# Mutating a minibinder against a DUF5062 family protein

A phenylalanine in a loop between helices marked one side of the binding site on this DUF5062 family protein from Aliagarivorans. Beside it lay a helical surface of alanines and methionine, bordered by charged residues. All structures and binding effects described here were computed, and none was measured in a laboratory.

Target sequence: MKTYKHEAQMLKKALQVGELYAQQRGFAKFPAGTSEKDKVAAIYMLLAEDKQLTPLPKDKQTGPEMRHKLVLWLAKQLPEDHYLLET

Starting 91-residue minibinder: SLSSLASRVKTYLSFFFKESGASGGKTWILWIFMREARRSSKERAEEIAEIFVELFREYLEERGYSEEEIEKLAKELRKKMKSYIKEVKNQ

Backbone model:
Amino acid sequence: MKTYKHEAQMLKKALQVGELYAQQRGFAKFPAGTSEKDKVAAIYMLLAEDKQLTPLPKDKQTGPEMRHKLVLWLAKQLPEDHYLLET
Amino acid sequence: SLSSLASRVKTYLSFFFKESGASGGKTWILWIFMREARRSSKERAEEIAEIFVELFREYLEERGYSEEEIEKLAKELRKKMKSYIKEVKNQ
Repeated sequence: MKTYKHEAQMLKKALQVGELYAQQRGFAKFPAGTSEKDKVAAIYMLLAEDKQLTPLPKDKQTGPEMRHKLVLWLAKQLPEDHYLLET
Repeated sequence: SLSSLASRVKTYLSFFFKESGASGGKTWILWIFMREARRSSKERAEEIAEIFVELFREYLEERGYSEEEIEKLAKELRKKMKSYIKEVKNQ
């Protein structure tokens, strides 16, 4: 499993970018108080449906695996020299 | 179509309930509802809201929730959906 030095920060950024993606697709912002776990699952499913990431096998669609998929999705969108990509 | 949307909602309720229980299912169904409401007339948004609430209730029944718990959770969900319709349709 590929691990970035700033994995938690990458996830936070991935959720921000993912929510902006969702808004461009017509979704509202998440209601106040929506947990990180719920945001991860919702953004993951949206991106998988839109073929923006390769979905996990059904038996591997767990919280940690979905979080990592979002991190990888964000990583592909960052410039190669971005500090978040440090391993 | 509403039938296709209902079928898709049922599929994803199972996933989100598995991940986060009733909280996850409620969050997702509300989020998708808000998108559908923004794309719909007020009348259609109200129709979609009732369909989504019924799907949510059916799923809770299948998971063994009591009628009391189901009514509480469904009431909360319906309230949020109605409030959102008013917000986006300037009621």

The binder's first helix lay along the target's Ala41, Ala42 and Met45, while its second met the loop around target Phe27. Each mutant carried three binder mutations and was compared with the current lead, initially the starting design.

## Lysine in place of Arg8, Leu30 and Met34

This mutant was predicted to bind worse and could not be placed confidently on the target. Binder Arg8 had formed a salt bridge with target Glu49, while Met34 and, marginally, Leu30 had touched target Pro31. Charged lysines may have suited that nonpolar ring poorly. The starting design remained the lead.

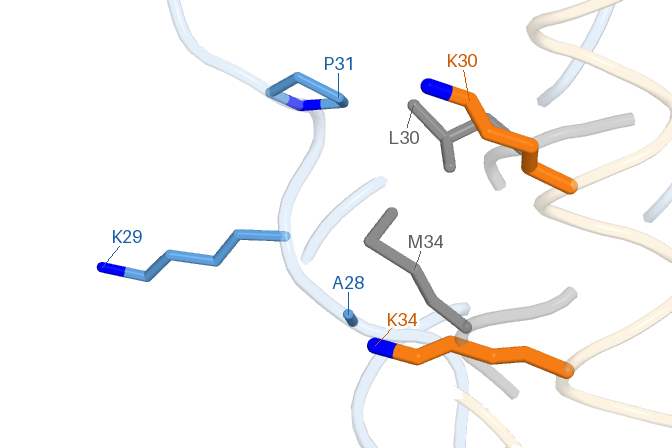
Lysine in place of Leu30 and Met34 near target Ala28 and Pro31, with old side chains gray, new ones orange and target residues blue. These views use one predicted model apiece and draw its polar contacts as dashes; some don't hold up in repeat predictions, and the text doesn't count them.

## Isoleucine in place of Phe16, methionine in place of Glu19, valine in place of Trp28

The predicted effect was strongly positive, and the mutant became the current lead. In the first helix, Met19 kept the backbone hydrogen bond to target Lys37 and packed against target Thr62 as well as Met66, plausibly a better neighbor for methionine than for glutamate. Ile16 retained only target Ala41, and Val28 still reached target Ala42. Shedding bulky rings may have let the helices settle closer, though no single mutation could be credited.

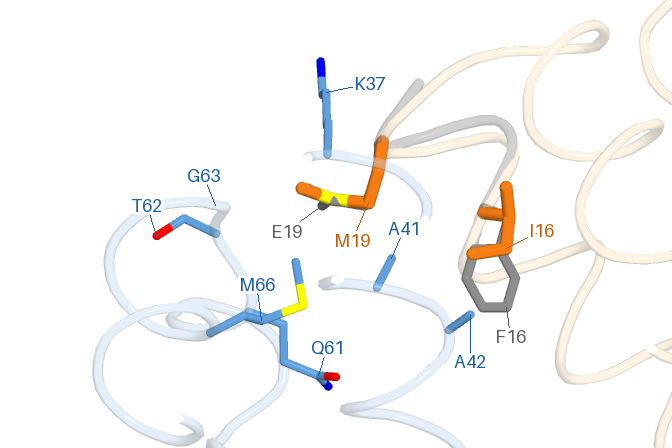
Methionine in place of Glu19 and isoleucine in place of Phe16, near target Lys37, Ala41 and Met66.

## Phenylalanine in place of Tyr12, leucine in place of Phe15, asparagine in place of Thr27

Predicted binding was again far better, and these mutations were carried forward into the current lead. Binder Phe12 gave up tyrosine's hydrogen bonds to target Glu49 and the Leu46 backbone but added packing on target Ala42. Leu15 covered less than phenylalanine had, keeping target Ala41, Met45 and Met66. Asn27, like threonine, rested on target Thr34. Nonpolar fit may have mattered more than the extent of contact.

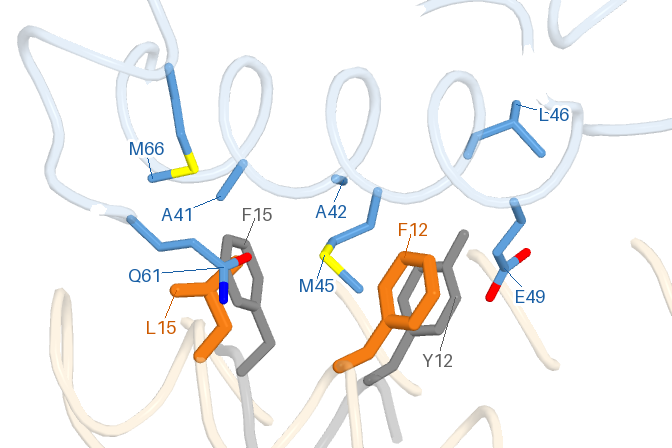
Leucine in place of Phe15 and phenylalanine in place of Tyr12, near target Met45, Glu49 and Met66.

## Arginine in place of Ser4 and Ser20, leucine in place of Lys82

The mutant was predicted to bind far worse. Binder Ser20's hydrogen bond to target Asp38 gave way to one from arginine to target Ser35, and Met19 lost its backbone bond to target Lys37. With binder positions 4 and 82 making no steady contact, the long arginine at 20 was the likeliest cause.

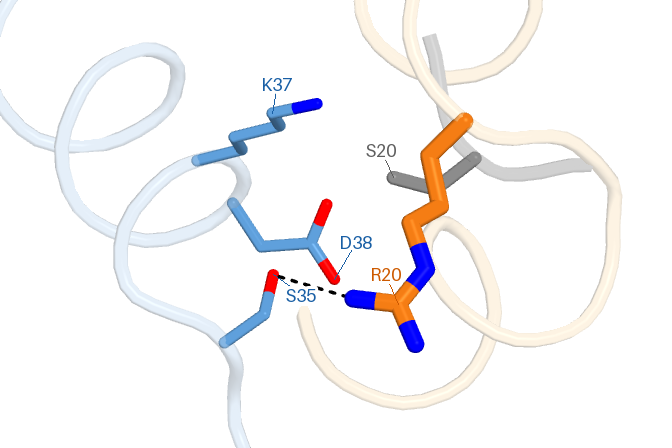
Arginine in place of Ser20, near target Ser35, Lys37 and Asp38.

## Tyrosine in place of Leu15, arginine in place of Ser20, leucine in place of Val88

Here the predicted effect was strongly negative. Binder Arg20 formed a salt bridge with target Asp38 but approached the like-charged Lys37, and Met19's backbone bond disappeared. Tyr15 exchanged target Ala41 and Met66 for the polar Lys58 and Gln61, while position 88 stayed off the interface. A new salt bridge thus did not guarantee a predicted gain.

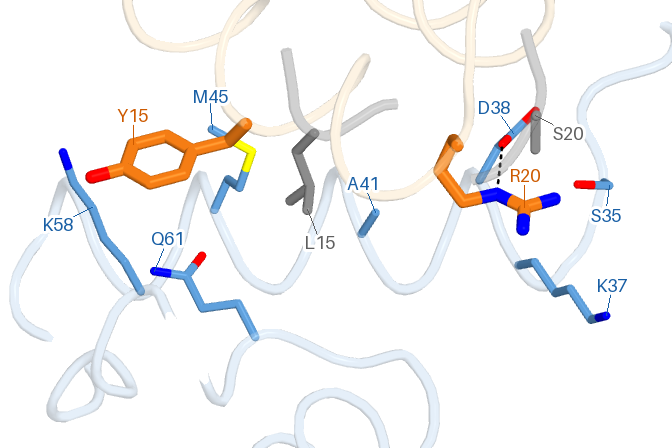
Tyrosine in place of Leu15 and arginine in place of Ser20, near target Lys37, Asp38 and Met45.

## Arginine in place of Ser20 and Lys72, alanine in place of Met81

Binding was predicted to be much worse, with no reliable model of the complex. Of these binder residues, only Ser20 had steadily contacted the target, at Asp38. Suspicion again fell on Arg20, although shortening Met81 might have disturbed the binder's fold.

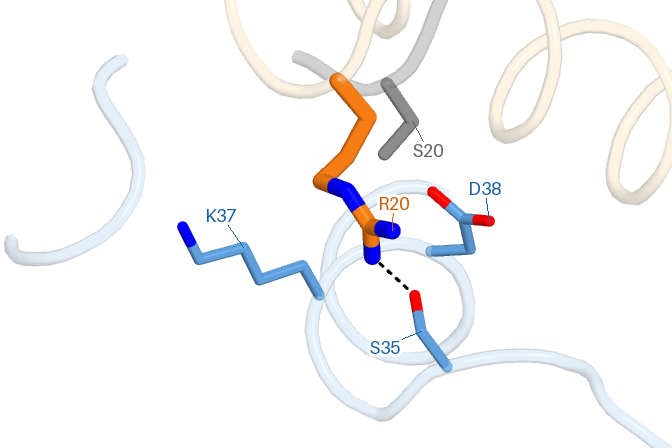
Arginine in place of Ser20, beside target Lys37 and Asp38.

## Methionine in place of Leu15, tryptophan in place of Met19, aspartate in place of Val28

This combination was predicted to bind far worse, and its position on the target was uncertain. Binder Leu15 and Met19 had shared target Ala41 and Met66, where tryptophan may have been too bulky. Val28 had grazed target Asp38, which could repel an aspartate.

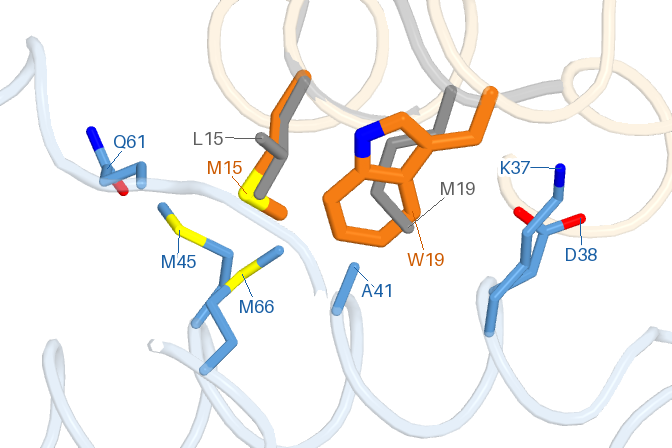
Tryptophan in place of Met19 and methionine in place of Leu15, overlaid on the lead's pose near target Ala41 and Met66.

## Tyrosine in place of Phe12, leucine in place of Ile16, asparagine in place of Trp31

A strongly negative effect was predicted, and no dependable binding arrangement emerged. In the second helix, Trp31 had packed against target Ala22, Phe27, Phe30, Pro31 and Ala42 and hydrogen-bonded to the Ala28 backbone. A small, polar asparagine could hardly fill that space. This seemed more serious than restoring Tyr12, which earlier leads had carried, or the conservative change beside target Asp38.

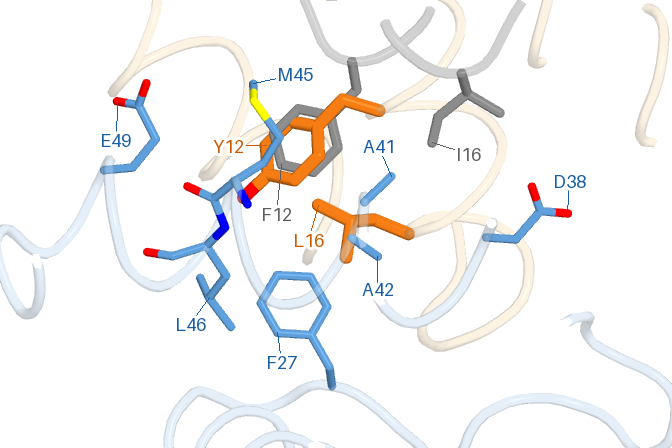
Tyrosine in place of Phe12 and leucine in place of Ile16, near target Asp38, Met45 and Glu49.

## Glutamine in place of Phe12, tyrosine in place of Ile16, histidine in place of Ser20

The mutant's predicted binding was far worse. Binder Gln12 only brushed target Met45, and His20 leaned on target Lys37 instead of bonding to Asp38. Tyr16 gained a hydrogen bond to the target's Ala42 backbone, but Leu15 and Met19 both lost contacts, suggesting a displaced first helix.

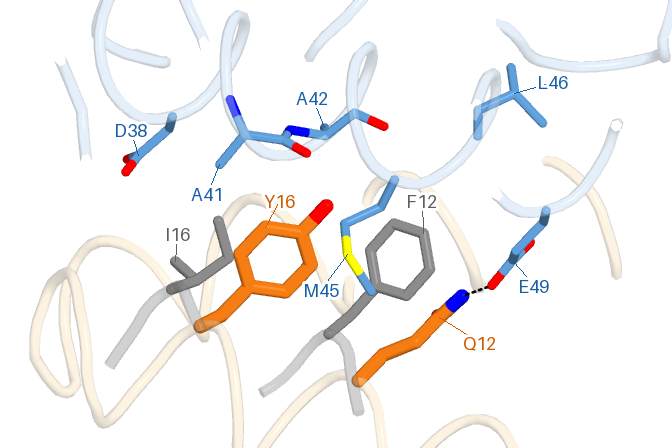
Tyrosine in place of Ile16 and glutamine in place of Phe12, near target Ala42 and Met45.

## Isoleucine in place of Leu15, asparagine in place of Trp31, glutamine in place of Arg35

These mutations had a large negative predicted effect, leaving the complex without a trustworthy model. Binder Arg35 had lain across target Gly26 and Phe27 and bonded to the Arg25 backbone. Shortening it along with Trp31 probably removed much of the hold on the loop, obscuring any effect of Ile15.

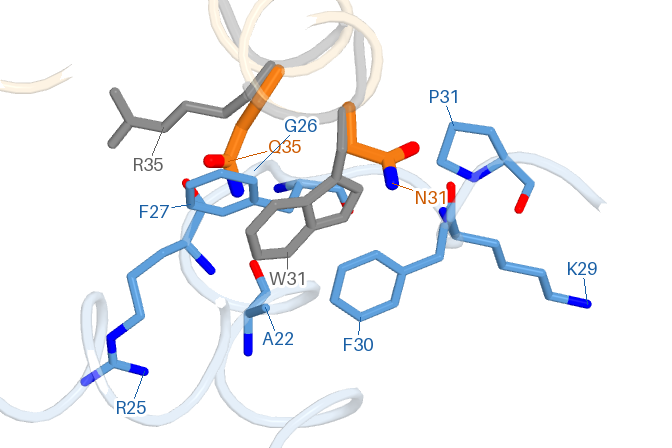
Asparagine in place of Trp31 and glutamine in place of Arg35, overlaid on the lead's pose near target Arg25, Phe27 and Phe30.

## Isoleucine in place of Leu15, arginine in place of Lys18, leucine in place of Asn27

The mutant was predicted to bind worse. Binder Ile15 kept target Met45 but lost Ala41 and Met66, perhaps because isoleucine branches closer to the backbone than leucine does. Arg18 gained a hydrogen bond to the target's Gln61 backbone, and Leu27 met target Gly33 instead of Thr34, apparently without compensating.

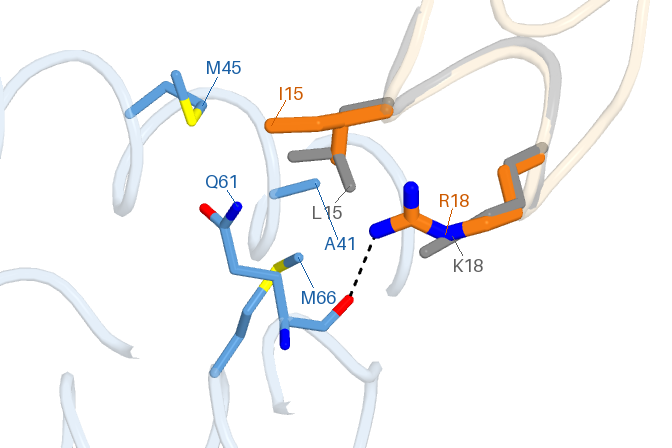
Isoleucine in place of Leu15 and arginine in place of Lys18, near target Met45, Gln61 and Met66.

## Aspartate in place of Met19, phenylalanine in place of Trp31, glutamine in place of Ile32

Much worse binding was predicted, and the binder's placement was unresolved. Phenylalanine kept position 31 aromatic but lacked the ring NH with which tryptophan could bond to the target's Ala28 backbone. Asp19 put a charge where methionine had met target Ala41 and Met66. Either could have mattered, whereas binder Ile32 had only skimmed target Phe27.

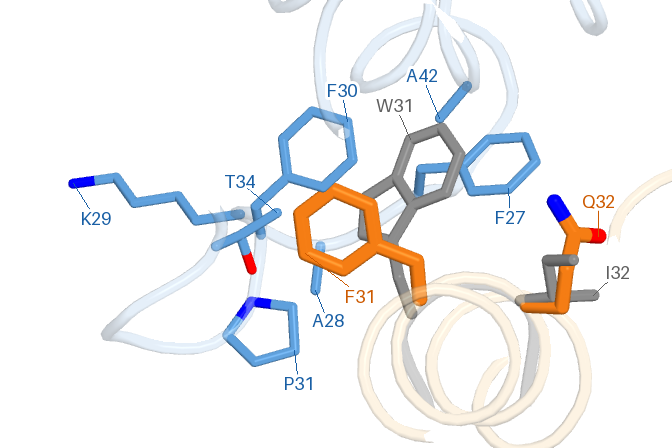
Phenylalanine in place of Trp31 and glutamine in place of Ile32, overlaid on the lead's pose near target Phe27 and Ala28.

## Histidine in place of Phe12, leucine in place of Met19 and Arg35

The predicted effect was sharply negative. Binder His12 retained only target Met45, while Leu19 kept its backbone bond but packed only on target Met66. Leu35 still covered target Gly26 and Phe27 but could not bond to the Arg25 backbone, which binder Arg39 now engaged. These partial losses may have added up.

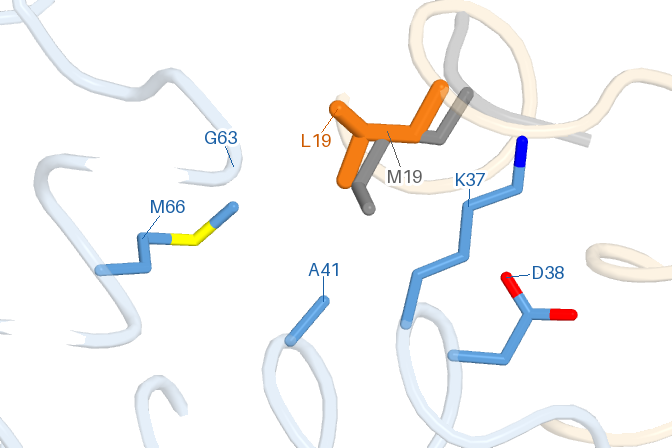
Leucine in place of Met19, near target Lys37, Ala41 and Met66.

## Glutamine in place of Arg8, lysine in place of Arg35, asparagine in place of Tyr84

This mutant was predicted to bind far worse. Binder Gln8 reduced the salt bridge with target Glu49 to a hydrogen bond. Lys35 preserved charge and packing but lost the bond to the target's Arg25 backbone, suggesting that arginine's guanidinium group mattered. Binder positions 34 and 84 also lost touch with target Ala28.

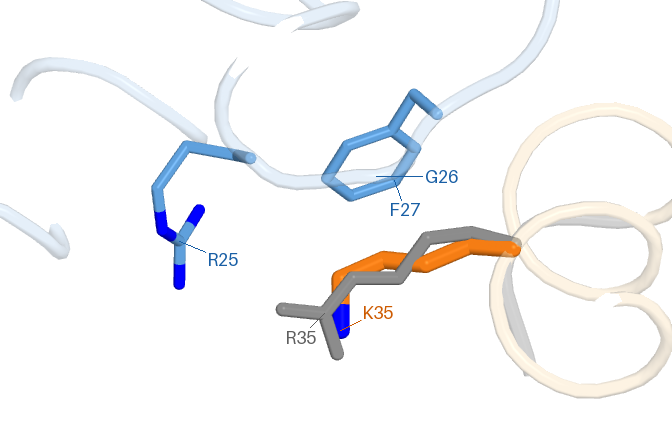
Lysine in place of Arg35, near target Arg25, Gly26 and Phe27.

## Tyrosine in place of Leu15, alanine in place of Ser40, arginine in place of Lys72

Predicted binding became much worse. Binder Tyr15 kept target Met45 and Met66 and hydrogen-bonded to Gln61, but left Ala41, while Ile16 shifted from target Asp38 to Ala41. Since the other mutations made no steady contact, the larger ring was the probable cause, though the contacts did not explain so large a decline.

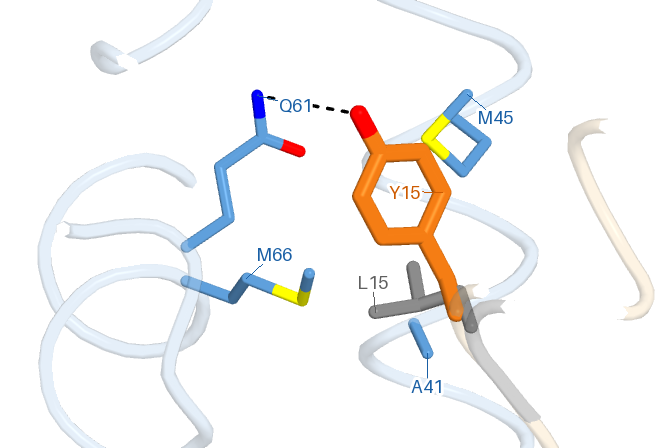
Tyrosine in place of Leu15, near target Ala41, Met45, Gln61 and Met66.

## Tryptophan in place of Leu15, asparagine in place of Met19, arginine in place of Ser20

The effect was predicted to be strongly negative. Binder Trp15 packed on target Tyr44 and Met45, and Asn19 bonded to the target's Gln61 backbone, but both abandoned target Ala41 and Met66. Arg20 again bridged to target Asp38 while crowding Lys37. Polar gains apparently could not replace the nonpolar packing.

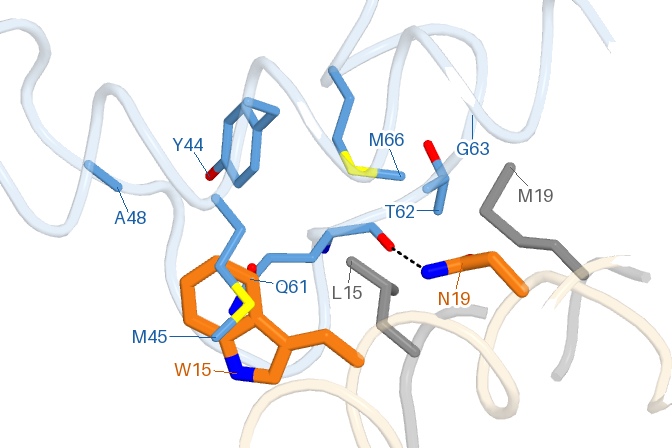
Tryptophan in place of Leu15 and asparagine in place of Met19, near target Tyr44, Met45 and Met66.

## The final design and the target's preferences

The best design came from the third mutant and carried Phe12, Leu15, Ile16, Met19, Asn27 and Val28. It was predicted to bind far better than the start, with a confidently modelled interface.

Final sequence: SLSSLASRVKTFLSLIFKMSGASGGKNVILWIFMREARRSSKERAEEIAEIFVELFREYLEERGYSEEEIEKLAKELRKKMKSYIKEVKNQ

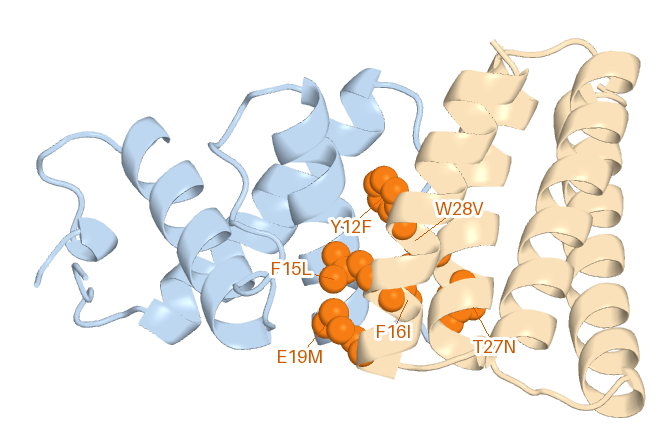
The final complex, with the target pale blue, the binder pale orange and side chains that differ from the start as orange spheres.

Because mutations came in groups, individual preferences remained inferences. On the binder's first helix, the predictions favored nonpolar Phe12, Leu15 and Met19 over the target's Ala41, Ala42, Met45 and Met66, with compact residues at 16 and, on the second helix, 28. At the edges, they favored binder Arg8 pairing with target Glu49 and a small Ser20 bonding to target Asp38. Against the target's Phe27 loop, they favored binder Trp31 and Arg35, each combining packing with a hydrogen bond to the backbone, supported by nonpolar Met34.

The predictions disfavored large rings at binder position 15, polar replacements at 12 and 19, arginine or histidine at 20, and smaller substitutes for Trp31 or Arg35.